Researcher: The target is a bacterial DUF2293 domain-containing protein.

Target sequence: MNRREAIESAVRILAPRIPRHEFEAVTDHALGSRGLHAASPETAAWLSLTAYIRHRLTDYDDLLNDGYDMESARFFVLDDMNGILEEWGSPRRVQAEDEPE

Starting minibinder sequence: MSEDEKKKLIKEFLEILKKGKGMSKSELLVKIGKKLLKVKGKFDKKDIMDMFVLAFQMVEDNVDPDLSEEEKEEKLKELAKKFREIVMRGSQ

In silico complex, binder last:
Amino acid sequence: MNRREAIESAVRILAPRIPRHEFEAVTDHALGSRGLHAASPETAAWLSLTAYIRHRLTDYDDLLNDGYDMESARFFVLDDMNGILEEWGSPRRVQAEDEPE
Amino acid sequence: MSEDEKKKLIKEFLEILKKGKGMSKSELLVKIGKKLLKVKGKFDKKDIMDMFVLAFQMVEDNVDPDLSEEEKEEKLKELAKKFREIVMRGSQ
């Protein structure tokens, strides 16, 4: 299985009901991101999935542009992110303890 | 939120900080953050974000090793007053 196929498989497991457009965007990000090239396909899929949701489907970037700190913005959108993960059938959630960066 | 619910929120919030001696900063942030998430939809966006900022600053001050206990108490008193003002004036 090549890396693209492994990432696609991981995204389908992590988000079985992800819409096609978002599936393609997440997969492309996981493959193309230089910061993820050394990550396992599973890790690259998760990080790209959660990044996509946070930046494209929540108010996170708008909150930063309004001047709020990253920690407050991450907490504010946490339930919104997990709602999208639930909608997409994910078995996994972003945890409050797992604040990246 | 009713006035009684607002007073309960403030009381529970301050109890978390008071009982948080021995808790890590991360544990306090999660506990405080989860409390605010439960009421997120009951305040307008600006007020709830200001509540997050104030609450997390109170956690930072609570665990700051460079502050004396007197300095922590004074900073908490000032921030808690601002927090209470937002909670009592605003909710849908």

Modeller: All structures and binding changes discussed here are computational predictions, not experimental observations.

Researcher: What does F56V in the binder do?

Modeller: Predicted affinity decreases sharply. F56, on binder helix 3, lies against the target's E71, S72 and F75, and with valine the binder cannot be placed reliably. Valine probably lacks the reach to cover that surface.

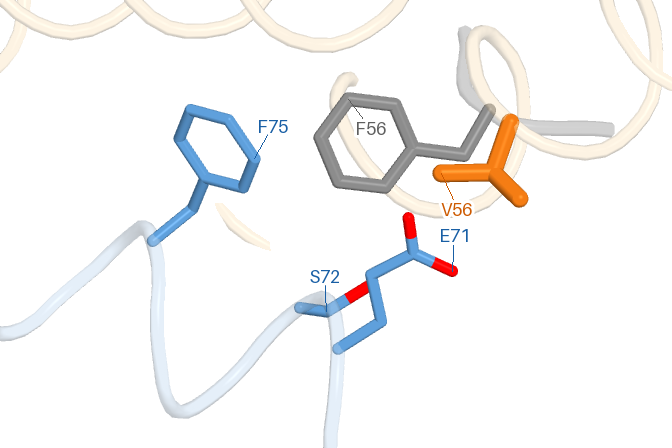
F56V overlaid on the starting pose, with the old side chain in gray, the new one in orange and target residues E71, S72 and F75 in blue. These views use one predicted model apiece and draw its polar contacts as dashes; the text goes by what most predictions agree on, which may be fewer bonds.

Researcher: And I48V, on the same helix?

Modeller: It is computed to be unfavorable. The binder's I48 touches the target's F76, while the variant's binding position is uncertain. Shortening the side chain by a carbon may loosen the fit against that ring.

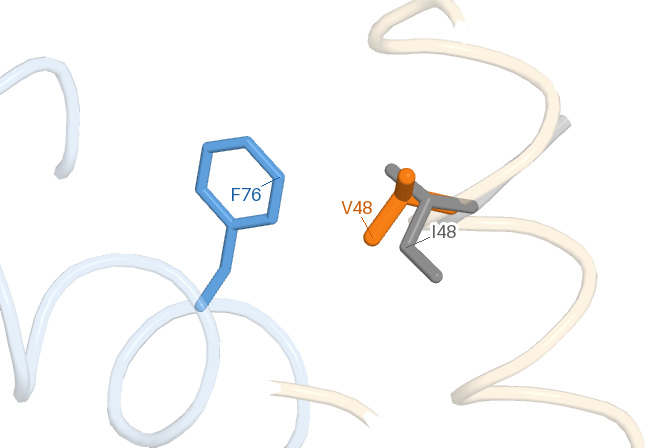
I48V beside the target's F76.

Researcher: What about L29P in binder helix 2?

Modeller: This mutation is predicted to weaken binding. L29 only grazes the target's E71 and F75, yet proline leaves no dependable model of the complex. Proline lacks the backbone NH needed for helical hydrogen bonding, so a distorted helix is a likelier cause than lost contact.

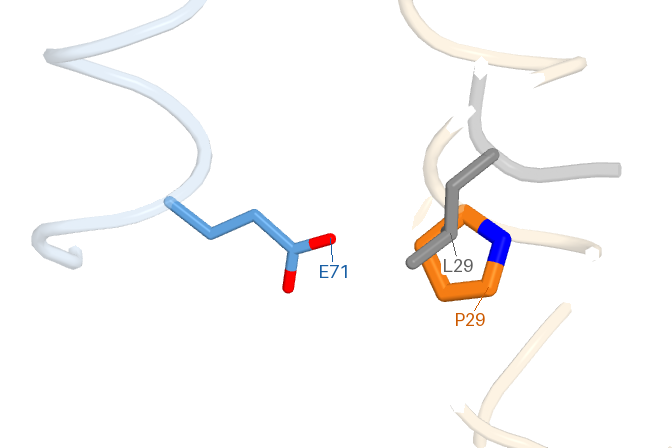
L29P near the target's E71.

Researcher: How does K40H fare?

Modeller: It is computed to be strongly unfavorable. K40, on binder helix 2, forms salt bridges with the target's D79 and D80, hydrogen-bonds to the backbone of F76, and rests against F76 and D79. The histidine variant has no well-defined placement. Being shorter and mostly neutral, histidine presumably cannot maintain that network.

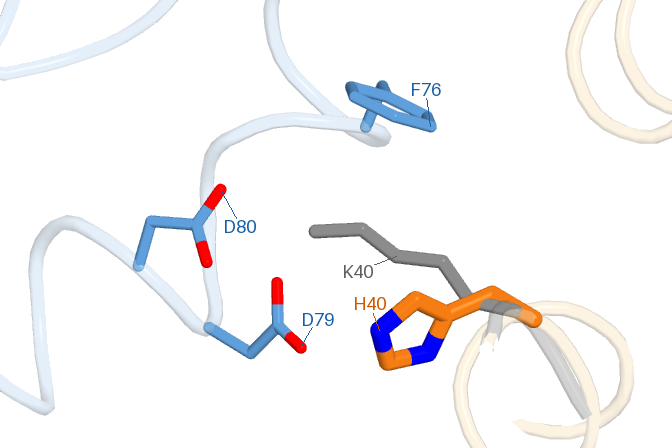
K40H overlaid on the starting pose, with target residues F76, D79 and D80.

Researcher: What happens with K45Y?

Modeller: Predicted affinity decreases greatly. K45, on binder helix 3, pairs with the target's D59 and leans on L63. With tyrosine the arrangement is uncertain, but a ring seems a poor substitute for a positive charge beside that aspartate.

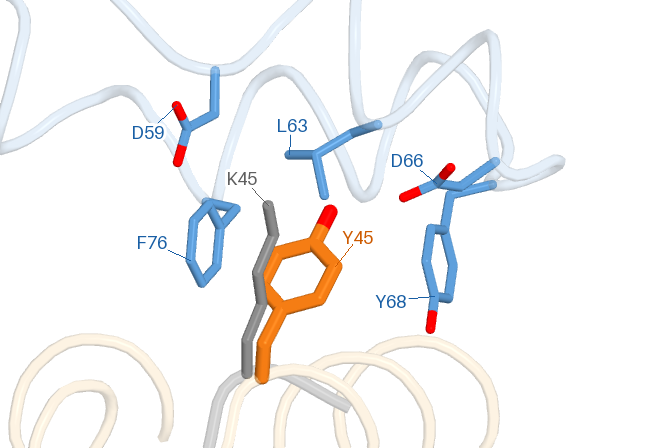
K45Y overlaid on the starting pose, among target residues D59, L63, D66, Y68 and F76.

Researcher: What does L37I do?

Modeller: It is predicted to weaken binding, so the starting design remains the template, the best design so far. L37, on binder helix 2, nestles against the target's F75 and L78, whereas the variant has no trustworthy fit. Isoleucine is the same size but branches nearer the backbone, which suggests that shape matters here.

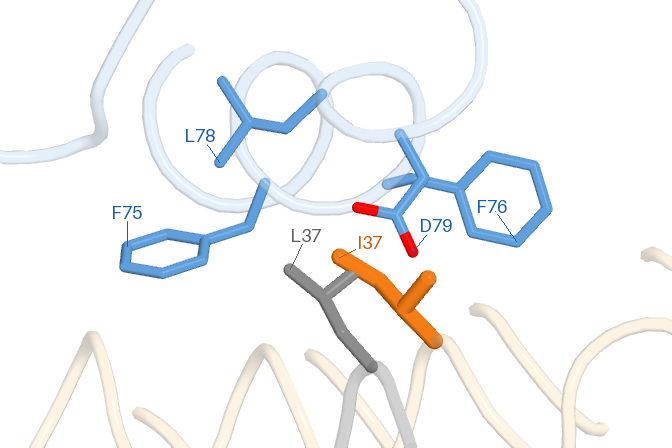
L37I with target residues F75, F76, L78 and D79.

Researcher: This step combines I48M and D61V. What is the result?

Modeller: Predicted affinity increases, and both mutations enter the template. M48 contacts the target's F76 as isoleucine does, while position 61, also on binder helix 3, makes no lasting target contact before or after. Elsewhere, the binder's K34 gains contact with the target's A96 and a salt bridge to E97. Flexible methionine may fit the ring better, and removing an aspartate may suit this acidic site, but neither mutation can be credited alone.

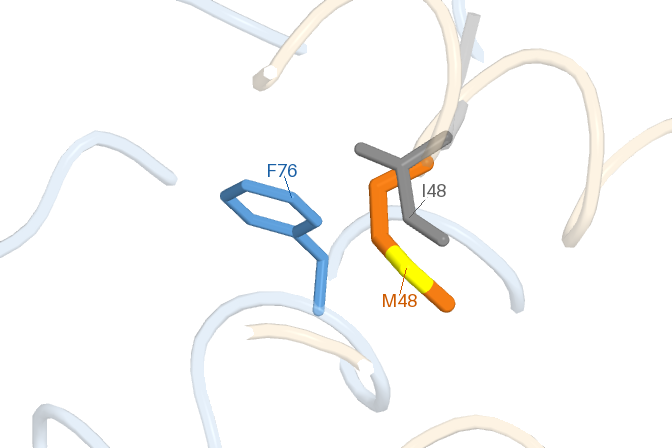
I48M beside the target's F76.

Researcher: What if M48V follows?

Modeller: That is computed to be highly unfavorable. Where methionine meets the target's F76, valine leaves the complex poorly defined. Valine now loses to both isoleucine and methionine, suggesting that this position needs a longer side chain.

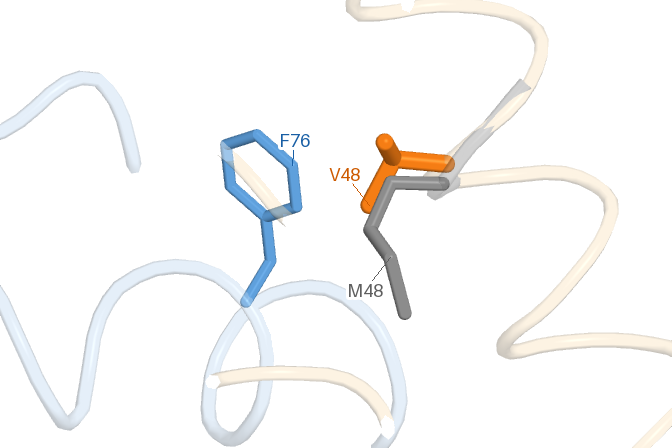
M48V next to the target's F76.

Researcher: And F56S?

Modeller: It is predicted to weaken binding severely. The ring that covers the target's E71, S72 and F75 is gone, and no reliable arrangement emerges. Since polar serine and nonpolar valine both fare badly, the broad aromatic face is probably what counts.

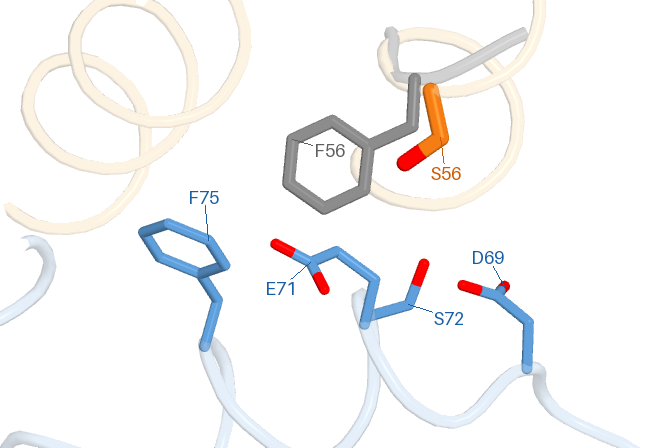
F56S overlaid on the template's pose, with target residues D69, E71, S72 and F75.

Researcher: How about L37D?

Modeller: There is a large decrease in predicted affinity. Leucine sits against the target's F75 and L78, while the aspartate variant cannot be positioned with confidence. Burying a charge on that nonpolar patch, close to the target's D79, is likely to be costly.

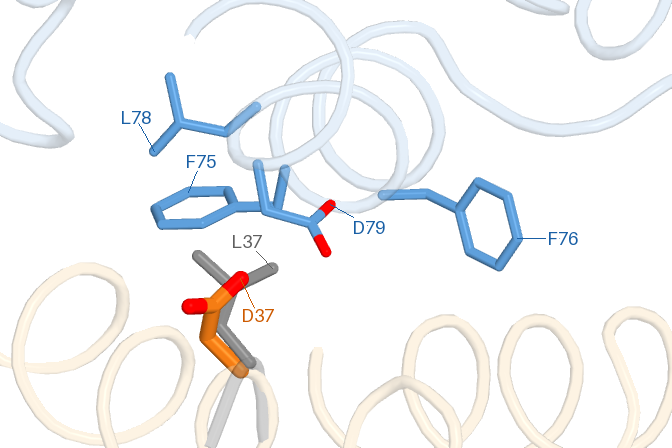
L37D overlaid on the template's pose, with target residues F75, F76, L78 and D79.

Researcher: What comes of I86V, in binder helix 4?

Modeller: It is computed to be favorable and joins the template. Neither side chain has a persistent contact with the target, so the contacts do not explain the gain.

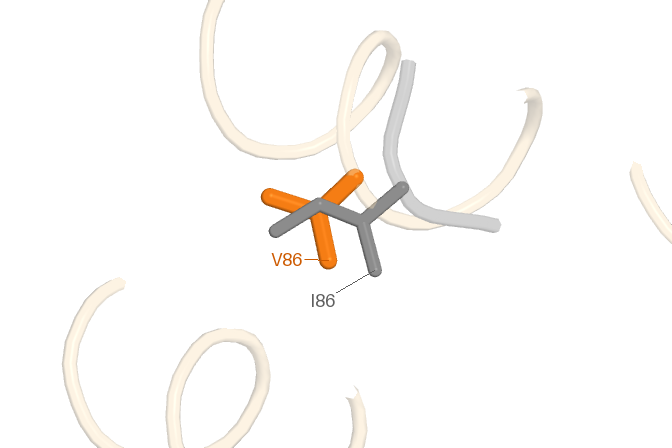
I86V, with no target residue close enough to be drawn.

Researcher: Back at binder position 29, what does L29K do?

Modeller: It is predicted to strengthen binding and is carried forward. In the template going into this step, L29 touches the target's E101. Lysine instead lies along the target's E71 and forms a salt bridge with it. That charge pairing plausibly accounts for the gain, and lysine, unlike proline, suits a helix.

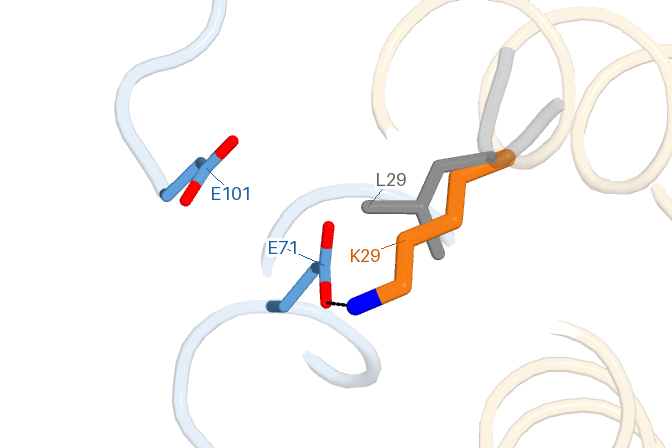
L29K with target residues E71 and E101.

Researcher: And S26K, about a turn away?

Modeller: Predicted affinity increases, so the template takes K26. Serine only brushes the target's E101, whereas lysine rests against it and hydrogen-bonds to the backbone of E97 and E99. Its length and charge seem well matched to the target's acidic C-terminal stretch.

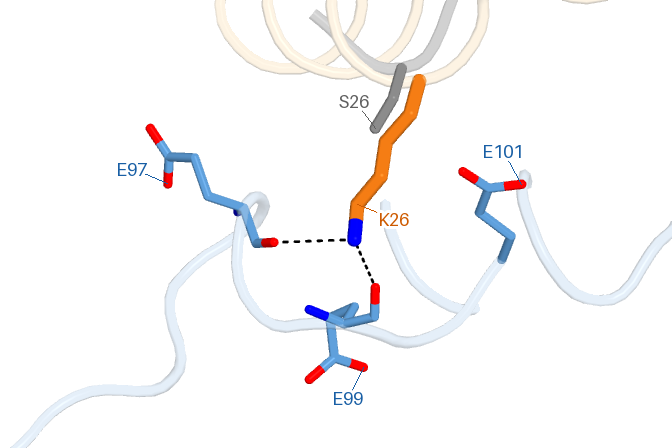
S26K with target residues E97, E99 and E101.

Researcher: How does K40Y turn out?

Modeller: It is predicted to weaken binding greatly. Tyrosine cannot reproduce lysine's salt bridges to the target's D79 and D80, and the placement is too uncertain to show whether any contact with F76 survives. As with histidine, the missing charge is a likely cause.

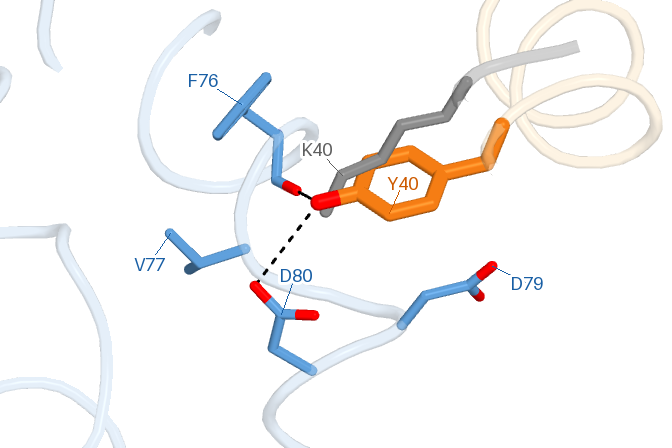
K40Y with target residues F76, V77, D79 and D80.

Researcher: What is the effect of V30E?

Modeller: It is computed to be very unfavorable. V30, on binder helix 2, fits against the target's A96 and E97, but glutamate only skims F75, Q95 and E97. The binder's K26 also loses its hydrogen bonds to the target's backbone and its contact with the target's E101. The added negative charge may push that acidic stretch away.

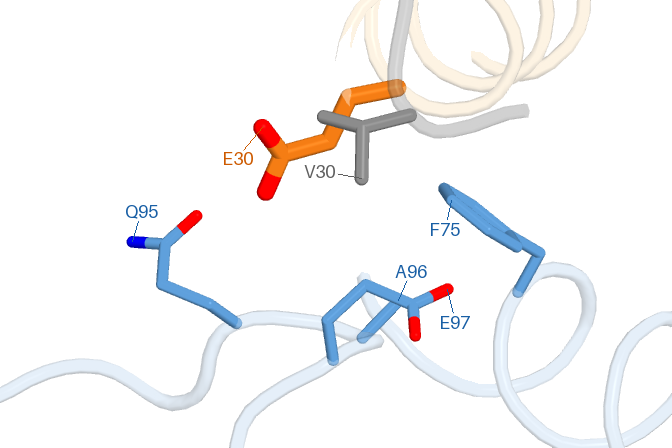
V30E with target residues F75, Q95, A96 and E97.

Researcher: And G33W?

Modeller: Predicted affinity decreases steeply. G33, on binder helix 2, hardly reaches the target's F75. Tryptophan contacts F75, L78 and A96 and hydrogen-bonds to the F75 backbone, and the binder's D50 gains a hydrogen bond to the target's Y68. However, the binder's L37 trades the target's F75 and L78 for D79, and its K45 loses the target's L63. The bulky ring appears to make its contacts by displacing more valuable ones.

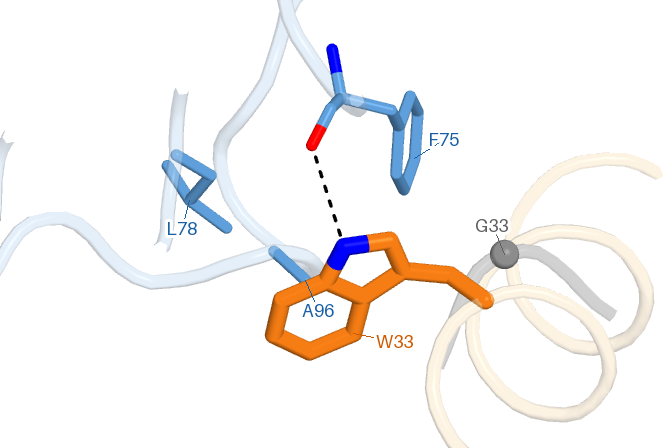
G33W with target residues F75, L78 and A96.

Researcher: Which design is best overall?

Modeller: The template carrying S26K, L29K, I48M, D61V and I86V. Its modelled interface is confident, and its predicted affinity is far above that of the start.

Its sequence is: MSEDEKKKLIKEFLEILKKGKGMSKKELKVKIGKKLLKVKGKFDKKDMMDMFVLAFQMVEVNVDPDLSEEEKEEKLKELAKKFREVVMRGSQ

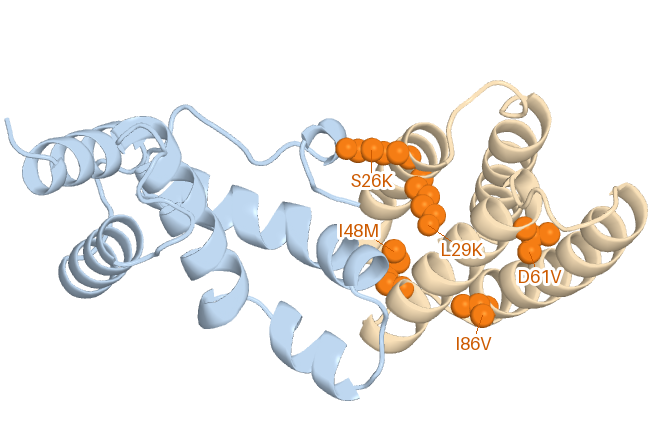
The whole final complex, with the target in pale blue, the binder in pale orange and side chains that differ from the start as orange spheres.

Researcher: What does this target want from a binder?

Modeller: The predictions favor a closely fitted nonpolar core over the target's F75 and F76: leucine at binder position 37, a long side chain such as methionine at 48, and phenylalanine at 56. The binder's M49, F52 and V53 extend that surface, though no step tests them. Around the core, the predictions favor binder lysines facing the target's acidic residues: K40 at D79 and D80, K45 at D59, K29 at E71, and K26 along E97 to E101. On the binder, they disfavor shortening 48 or 56, isoleucine at 37, acids at 30 or 37, rings at 40 or 45, proline at 29 and bulk at 33.